# Reshaping a nanobody against a Flavobacteriales polysaccharide deacetylase family protein

The target was a polysaccharide deacetylase family protein from Flavobacteriales.

Target sequence: MKGPKSRAVWPAHIPRWFHPLLQWWWPGTQWATEASQAVHLTFDDGPHPEITPWVLDQLQAHQMTATFFVLGAAAQSHSDVIKLTIAQGHAVGGHTMNHEHGWHTDTAAYVQSAKTSMGVGHDGRSLFRPPFGKITRTQCLALLPYAQIVMWDVLSGDYAVNGNRGEEIVLRRLKRHTRPGSIVVFHDNEKCGATIKKVLPEYLLWLQQKGWTSTHLEAKVSAHD

Starting nanobody, numbered sequentially along the chain: QVQLVESGGGSVQAGGSLRLSCVASGDINSNYILGWFRQAPGKEREGVAALSVGGDFTYYADSVKGRFTVSLDNAKNTVYLQMNSLKPEDTALYYCAAFDPSAFGEPDGGLLAYWGQGTQVTVSA

Predicted complex (target, then binder):
Amino acid sequence: MKGPKSRAVWPAHIPRWFHPLLQWWWPGTQWATEASQAVHLTFDDGPHPEITPWVLDQLQAHQMTATFFVLGAAAQSHSDVIKLTIAQGHAVGGHTMNHEHGWHTDTAAYVQSAKTSMGVGHDGRSLFRPPFGKITRTQCLALLPYAQIVMWDVLSGDYAVNGNRGEEIVLRRLKRHTRPGSIVVFHDNEKCGATIKKVLPEYLLWLQQKGWTSTHLEAKVSAHD
Amino acid sequence: QVQLVESGGGSVQAGGSLRLSCVASGDINSNYILGWFRQAPGKEREGVAALSVGGDFTYYADSVKGRFTVSLDNAKNTVYLQMNSLKPEDTALYYCAAFDPSAFGEPDGGLLAYWGQGTQVTVSA
Repeated sequence: MKGPKSRAVWPAHIPRWFHPLLQWWWPGTQWATEASQAVHLTFDDGPHPEITPWVLDQLQAHQMTATFFVLGAAAQSHSDVIKLTIAQGHAVGGHTMNHEHGWHTDTAAYVQSAKTSMGVGHDGRSLFRPPFGKITRTQCLALLPYAQIVMWDVLSGDYAVNGNRGEEIVLRRLKRHTRPGSIVVFHDNEKCGATIKKVLPEYLLWLQQKGWTSTHLEAKVSAHD
Repeated sequence: QVQLVESGGGSVQAGGSLRLSCVASGDINSNYILGWFRQAPGKEREGVAALSVGGDFTYYADSVKGRFTVSLDNAKNTVYLQMNSLKPEDTALYYCAAFDPSAFGEPDGGLLAYWGQGTQVTVSA
């Protein structure tokens, strides 16, 4: 259990210098890309029957694509949202079946939950993001033949908004740290919906002002390529 | 808890050498990464070199490859940075850091890092 002082919020940005060290510990994980004119927006914990379609509308209005890391249980309940997401050109990856914490889940069970969550809505792409960013090295190695494990370098902080000015703080952090090739994390779940409805429209406009778009991620390894 | 104390900084002319030392104390396991960072005035802190305590990982920034060597003396819990062929652009405050990447987490955690106080390196033309 973390003490009061260990509750420090994740840094909004993981410096690119750290990425080789993290990839050494978790082989094959992706923290950013080399894109020069694009970022990679990602949304965790969906699909949500109302919030996810709203996000899709925003992305379509700006001609952007993104990656959605879905909970398998939610995907089973909202398969029409998954079909819409794919039909509009976005990528869908797994986020375990029920948001399992890797450190608190047996390796075989974790790997099975991850694989099952990647099977809902896949079109031959094998993308996975660990809930909480928590995966053991053993779990990572076991998933590596089946998945591109996607982490991030910019965390929006949409889950931690409190008080009247929280949306401004989220937006300021995003604008400060977003760079070409950034993998950016939002959450299209019930908890974060109000925040992203206020933040995302201005952020997408700001990306366009910078001359940047968002593209979905692709798995680097495909047996059929 | 991990504590880190740097030493070995100083002034040197371009082309010279310095050796930085960082004594680590506390509970460090073989998964920890020990590394050197630097920050020049008006610039962001950047990574210089790092190694794993277990010995299976070494990293160097492109700007220092071939000139700097990081090493660990397990008996003394001391990580070294040997800096050769120093250039004026190597002038910075140098920090030792320790990271446990296995403590990493999305919403509640960060990459837990311990930092030393820094030691100044000045390279004159």

Every structure here was predicted, and every binding outcome was computed from those structures rather than measured.

## 1. Phe104Trp and Leu111Ser

This design enlarged one side chain in the binder's CDR3 loop and made another small and polar. The starting nanobody had no reliable placement on the target, so neither old residue had assignable contacts. With Phe104Trp and Leu111Ser, predicted binding came out about equal to the start. The placement remained uncertain, and the start stayed the running best.

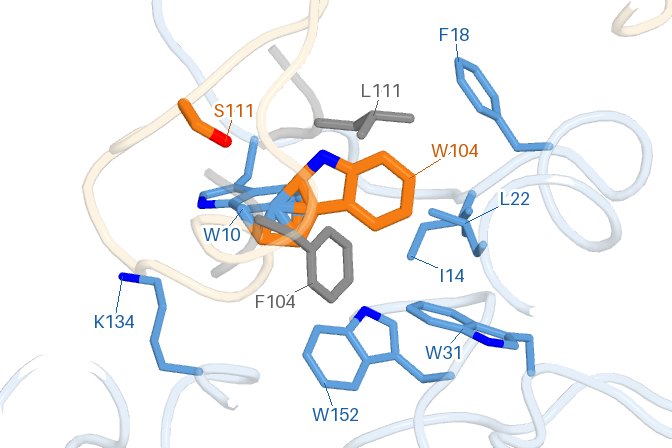
Phe104Trp and Leu111Ser, with old side chains gray, new ones orange, and target residues including Trp10, Phe18 and Trp152 blue. Dashes in these pictures mark polar contacts in a single prediction; the text counts only contacts that most of the models share.

## 2. Ile33Leu and Tyr59Ile

These replacements lay in CDR1 and CDR2 respectively, again with no known earlier contacts. Modelled binding after Ile33Leu and Tyr59Ile was stronger, and both were carried forward.

A defined pose emerged, with binder Leu33 against target Leu21 and Trp24, and binder Ile59 against target Pro20. Both side chains plausibly fitted this hydrophobic, helical patch, though their contributions could not be separated.

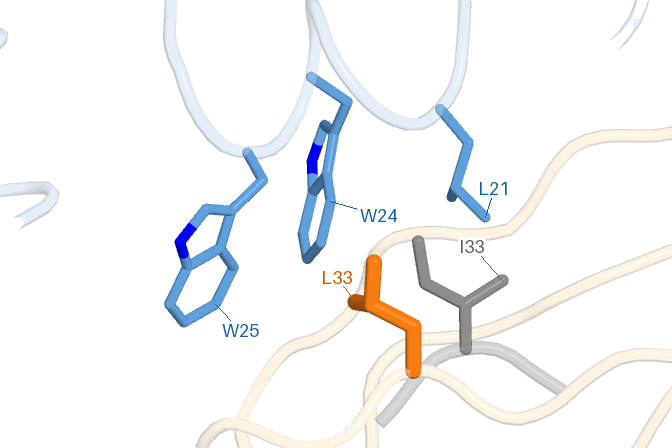
Ile33Leu with target Leu21, Trp24 and Trp25.

## 3. Ala113Ser

Binder Ala113, in CDR3, only grazed target Arg7 and Ala8. After Ala113Ser, the binder showed a predicted gain in affinity over the running best, and the replacement was kept.

Ser113 formed a backbone-to-backbone hydrogen bond with target Ala8. Serine favors extended conformations more than alanine does, which may have helped it pair with this target strand. Packing also changed elsewhere, with binder Phe37 moving from target Phe18 to Leu21.

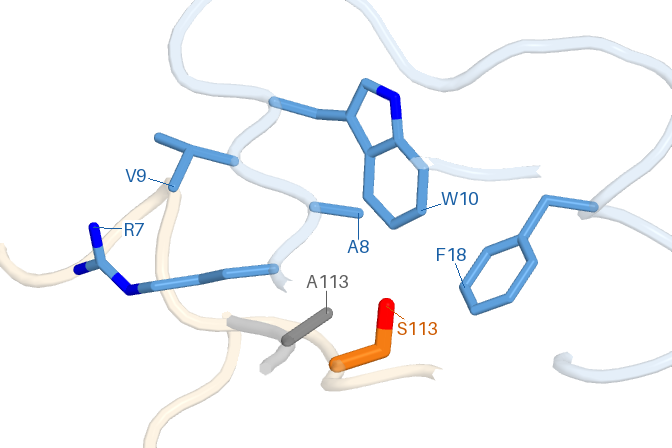
Ala113Ser with target Arg7, Ala8, Val9, Trp10 and Phe18.

## 4. Asn31Asp and Gly105Lys

Binder Asn31, in CDR1, rested on target Trp103, while Gly105 in CDR3 brushed target Phe132, Lys134 and Trp152. With Asn31Asp and Gly105Lys, computed binding came out far weaker than for the running best, and both were discarded.

No dependable pose remained. The new lysine may have crowded the loop or repelled target Lys134, but the added negative charge in CDR1 could also have been responsible.

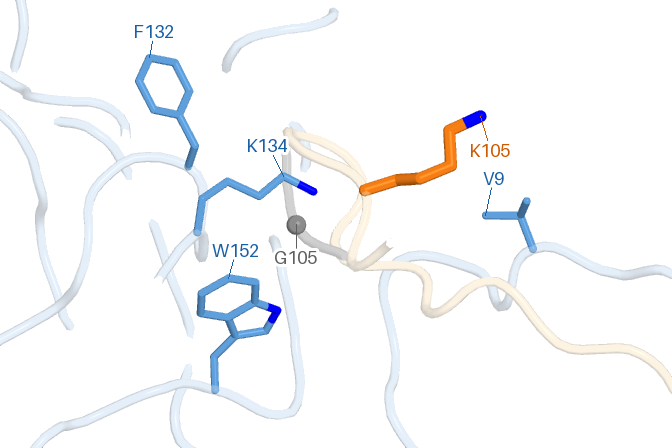
Gly105Lys with target Val9, Phe132, Lys134 and Trp152.

## 5. Phe57Arg

Binder Phe57, in CDR2, lay against target Trp25 and Arg137. Predicted binding after Phe57Arg was far stronger, making this design the running best.

Arg57 contacted target Trp24 and Arg137. Binder Phe37, Ser52 and Phe104 picked up target Phe18, Trp25 and Gly133 respectively, while binder Ala50 eased off target Trp24. Arginine interacts well with aromatic rings, and this, together with the wider repacking, may have outweighed repulsion between the two arginines.

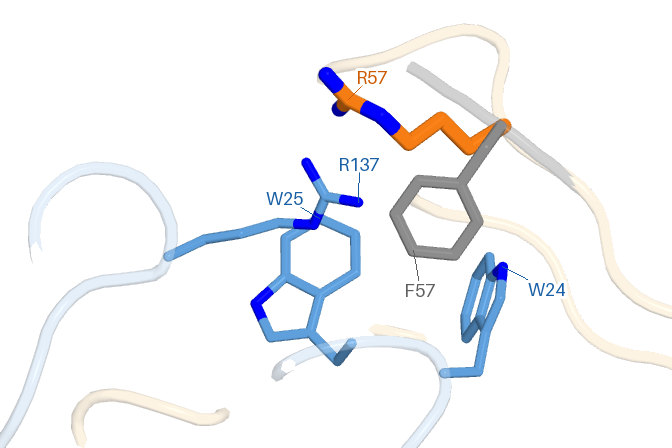
Phe57Arg with target Trp24, Trp25 and Arg137, the old binder overlaid on the new pose.

## 6. Arg57Trp and Leu111Trp

Binder Arg57 touched target Trp24 and Arg137. Leu111, in CDR3, nestled against target Trp10 and Phe18 and shared a backbone hydrogen bond with that tryptophan. After Arg57Trp and Leu111Trp, the binder showed a large computed loss in affinity relative to the running best, and neither was kept.

The nanobody could no longer be placed reliably. Tryptophan may have been too bulky for the leucine's niche, and giving up the favorable arginine may also have mattered.

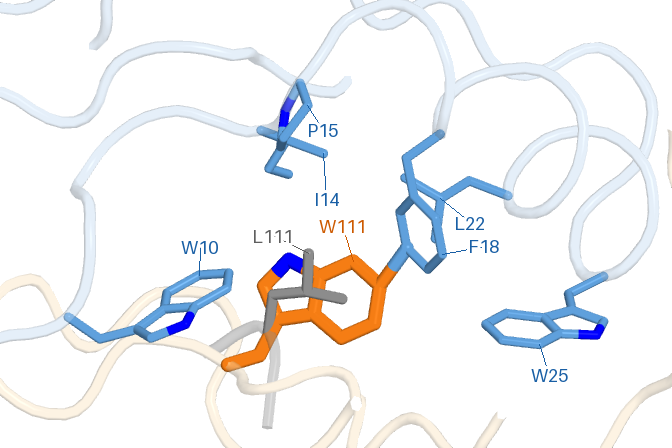
Leu111Trp among target residues including Trp10, Ile14 and Phe18.

## 7. Ala50Lys and Ser52Glu

In the binder's CDR2, Ala50 lightly touched target Leu21 and Trp24, and Ser52 sat against target Trp25. With Ala50Lys and Ser52Glu, modelled binding came out far weaker than for the running best, and the pair was dropped.

The pose became uncertain. Long, charged side chains probably fitted poorly where small ones had faced a hydrophobic surface.

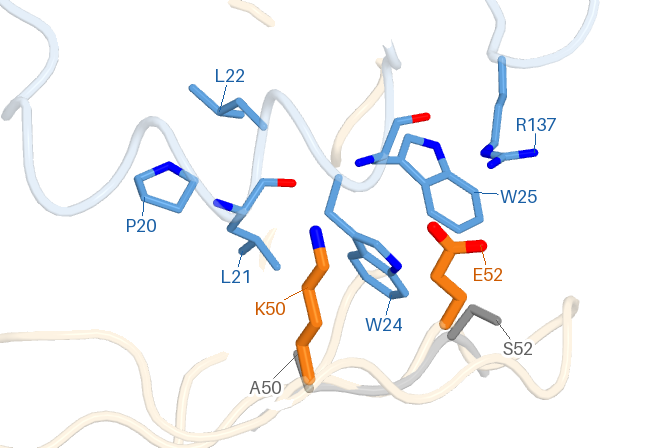
Ala50Lys and Ser52Glu overlaid on the earlier pose, with target residues including Leu21, Trp24 and Trp25.

## 8. Asn31Val

This design replaced only binder Asn31, the CDR1 neighbor of target Trp103. Computed binding after Asn31Val was far weaker, so asparagine stayed.

No trustworthy pose was available to explain the loss. Valine lacks the polar amide and branches close to the backbone, and either feature might have disturbed the loop.

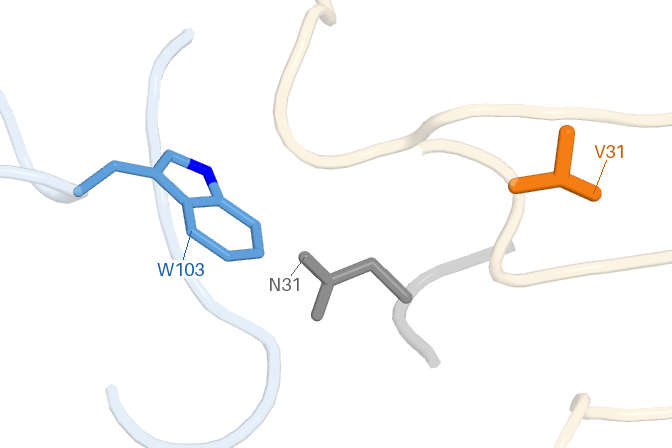
Asn31Val overlaid on the earlier pose, with target Trp103.

## 9. Asn31Ile

The same asparagine beside target Trp103 next became isoleucine. After Asn31Ile, the binder showed a large predicted loss in affinity relative to the running best, which was retained.

Ile31 found no consistent partner, and the pose shifted, with binder Leu33 moving from target Trp25 to Phe18 and binder Arg45 leaving target Trp17. Together with valine, this suggested that hydrophobic, beta-branched residues did not suit the position, despite its aromatic neighbor.

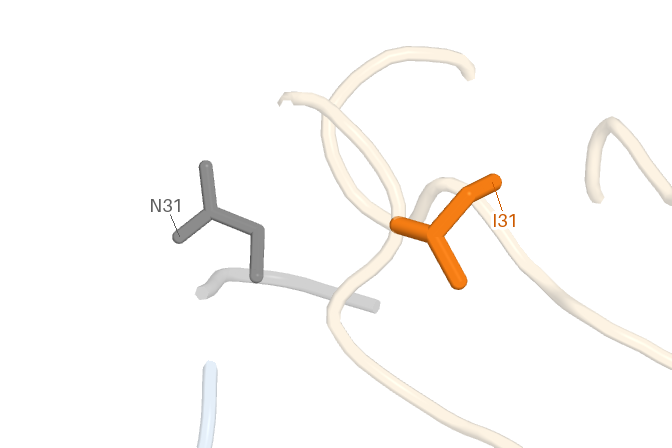
Asn31Ile, the old binder overlaid on the new pose, with no target residue near enough to draw.

## 10. Phe104Met and Leu111Thr

Binder Phe104 sat among target Ile14, Trp26, Trp31, Gly133, Met151 and Trp152, its backbone hydrogen-bonded to target Lys134. Binder Leu111 engaged target Trp10 and Phe18. With Phe104Met and Leu111Thr, predicted binding came out far weaker than for the running best, and both were dropped.

In a shifted pose, Met104 kept the tryptophans and the hydrogen bond but lost its other partners. Thr111 touched target Arg7, Ala8 and Trp10, without the backbone bond or the Phe18 contact. Poorer filling of either hydrophobic site could have caused the loss.

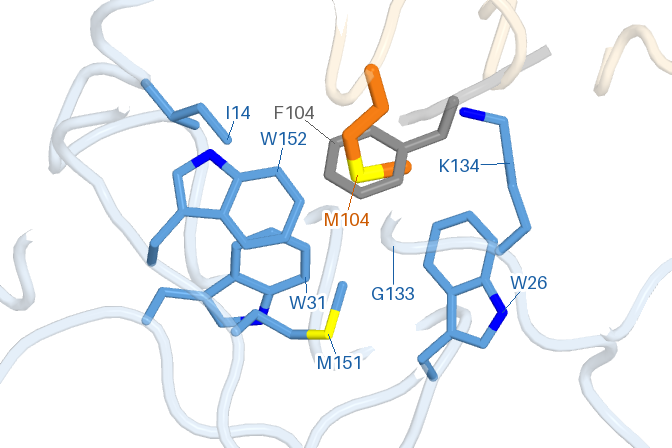
Phe104Met among target residues including Trp26, Trp31 and Trp152.

## 11. Pro107Asp and Asp108Thr

In CDR3, binder Pro107 skimmed target Tyr159, to which the backbone of binder Asp108 was hydrogen-bonded. Modelled binding after Pro107Asp and Asp108Thr was about the same, leaving the running best unchanged.

Asp107 formed a salt bridge with target Lys134, Thr108 grazed target Val9, and binder Glu106 gained contacts with target Trp152 and Tyr159. However, binder Ser113 and Trp115 lost their backbone bonds to target Ala8 and Ser6. The gains and losses may have cancelled.

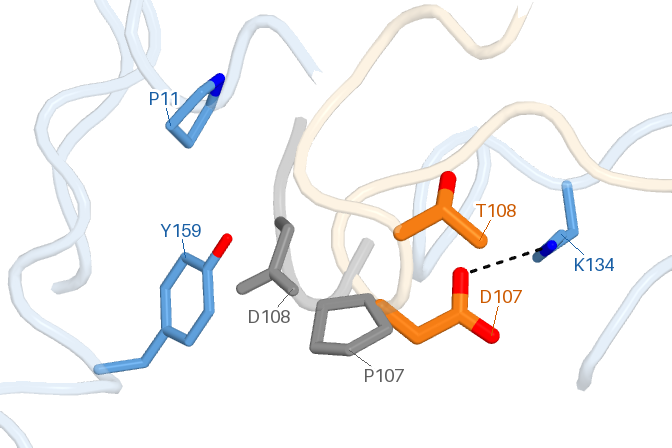
Pro107Asp and Asp108Thr with target Pro11, Lys134 and Tyr159.

## 12. Pro101Ile

Binder Pro101, in CDR3, leaned on target Trp25 and Trp26. After Pro101Ile, the binder showed a modelled loss in affinity relative to the running best, so proline stayed.

Ile101 reached both tryptophans, but binder Phe99 traded target Leu22 for Leu21, and binder Trp115 left target Phe18. Hydrogen bonds also appeared elsewhere, so the contacts gave no clear explanation. Proline's rigidity may have helped shape the loop.

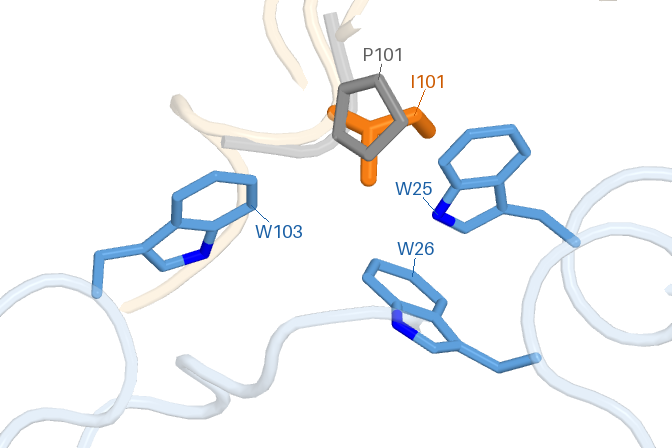
Pro101Ile with target Trp25, Trp26 and Trp103.

## 13. Phe104Leu and Gly110Ser

Binder Phe104 occupied the target's tryptophan-lined pocket, while Gly110, also in CDR3, made glancing contact with target Trp10 and Pro11. With Phe104Leu and Gly110Ser, computed binding came out far weaker than for the running best, and neither was kept.

The design had no reliable pose. Leucine may have underfilled the pocket, or serine may have hindered a backbone turn that glycine allowed.

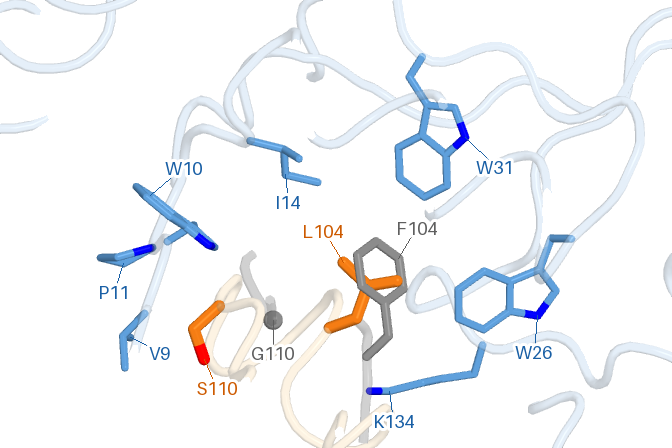
Phe104Leu and Gly110Ser among target residues including Trp10, Pro11, Trp26 and Trp31.

## 14. Leu51Asp and Asp108Phe

Binder Leu51, in CDR2, scarcely reached target Trp24, and binder Asp108 made its backbone bond to target Tyr159. Predicted binding after Leu51Asp and Asp108Phe was far weaker, and the design was set aside.

Asp51 still grazed target Trp24, Phe108 lay on target Pro11, and binder Trp115 left target Trp10. These modest changes did not explain so large a loss. Position 51 usually faces a nanobody's core, where a charge might have unsettled CDR2.

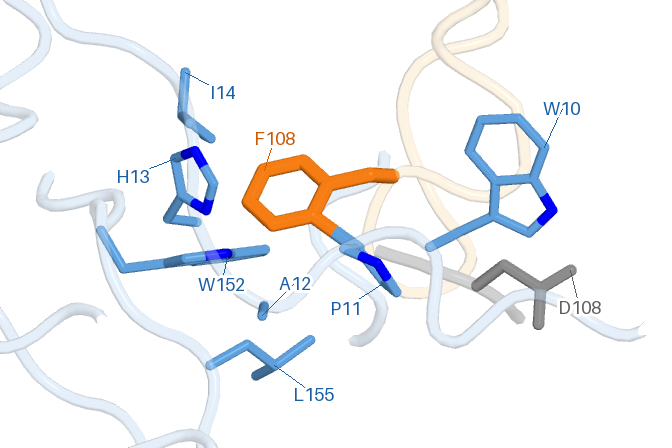
Asp108Phe with target residues including Trp10, Pro11 and Trp152, the old binder overlaid on the new pose.

## 15. Ile59Tyr and Pro107Asp

Binder Ile59 now rested on target Trp24, and binder Pro107 still skimmed target Tyr159. After Ile59Tyr and Pro107Asp, the binder showed a predicted gain in affinity over the running best, and both were kept.

The restored Tyr59 stayed on target Trp24, which gained a hydrogen bond from the backbone of binder Thr58. Asp107 contacted target Phe132, binder Glu106 again reached target Trp152 and Tyr159, and the retained binder Asp108 formed a salt bridge with target Lys134. Aromatic packing, a reseated CDR3 or both may have helped.

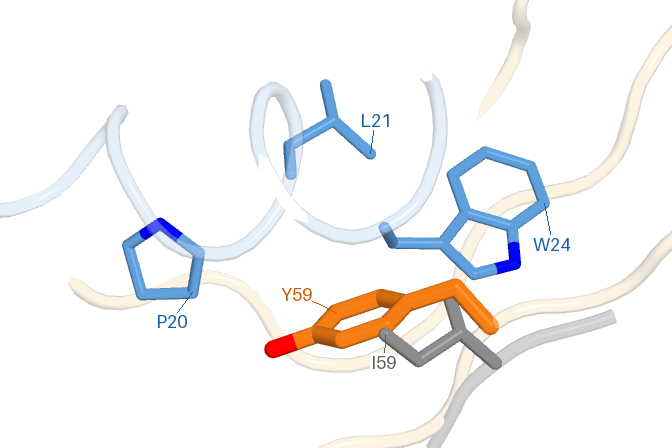
Ile59Tyr with target Pro20, Leu21 and Trp24.

## What this target wants from a binder

Design 15 was the overall best, with far stronger predicted binding than the start and a confidently modelled interface. Its net replacements were Ile33Leu, Phe57Arg, Pro107Asp and Ala113Ser.

Its sequence: QVQLVESGGGSVQAGGSLRLSCVASGDINSNYLLGWFRQAPGKEREGVAALSVGGDRTYYADSVKGRFTVSLDNAKNTVYLQMNSLKPEDTALYYCAAFDPSAFGEDDGGLLSYWGQGTQVTVSA

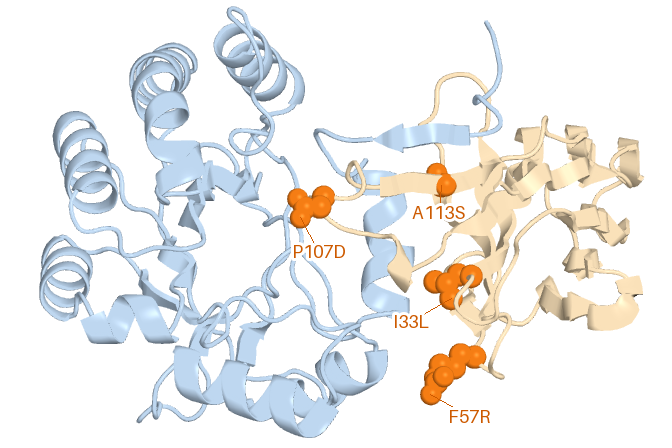
The whole final complex, with the target pale blue, the binder pale orange, and side chains that differ from the start as orange spheres.

The predictions favored a largely hydrophobic interface led by CDR3. Binder Phe104 filled the pocket lined by target Trp26, Trp31 and Trp152, binder Leu111 covered target Trp10 and Phe18, and binder Pro101 met target Trp25 and Trp26. Once a pose existed, every design replacing one of these three fared worse, although only the proline was tested alone.

The backbones of binder Leu111, Ser113 and Trp115 paired with target Trp10, Ala8 and Ser6, while framework Phe37 and Arg45 covered target Trp17. The binder's acidic stretch at 106 to 108 engaged target Phe132, Lys134, Tyr159 and His187. Around target Trp24 and Trp25, the preferred binder had leucine at 33, arginine at 57, tyrosine at 59 and small residues at 50 and 52.

The predictions argued for keeping binder Asn31 and avoiding valine or isoleucine there. On the weaker evidence of paired replacements, they also discouraged charges at binder positions 50 to 52, replacing Gly105 or Gly110, losing the ring at 104, and making 111 bulkier or more polar.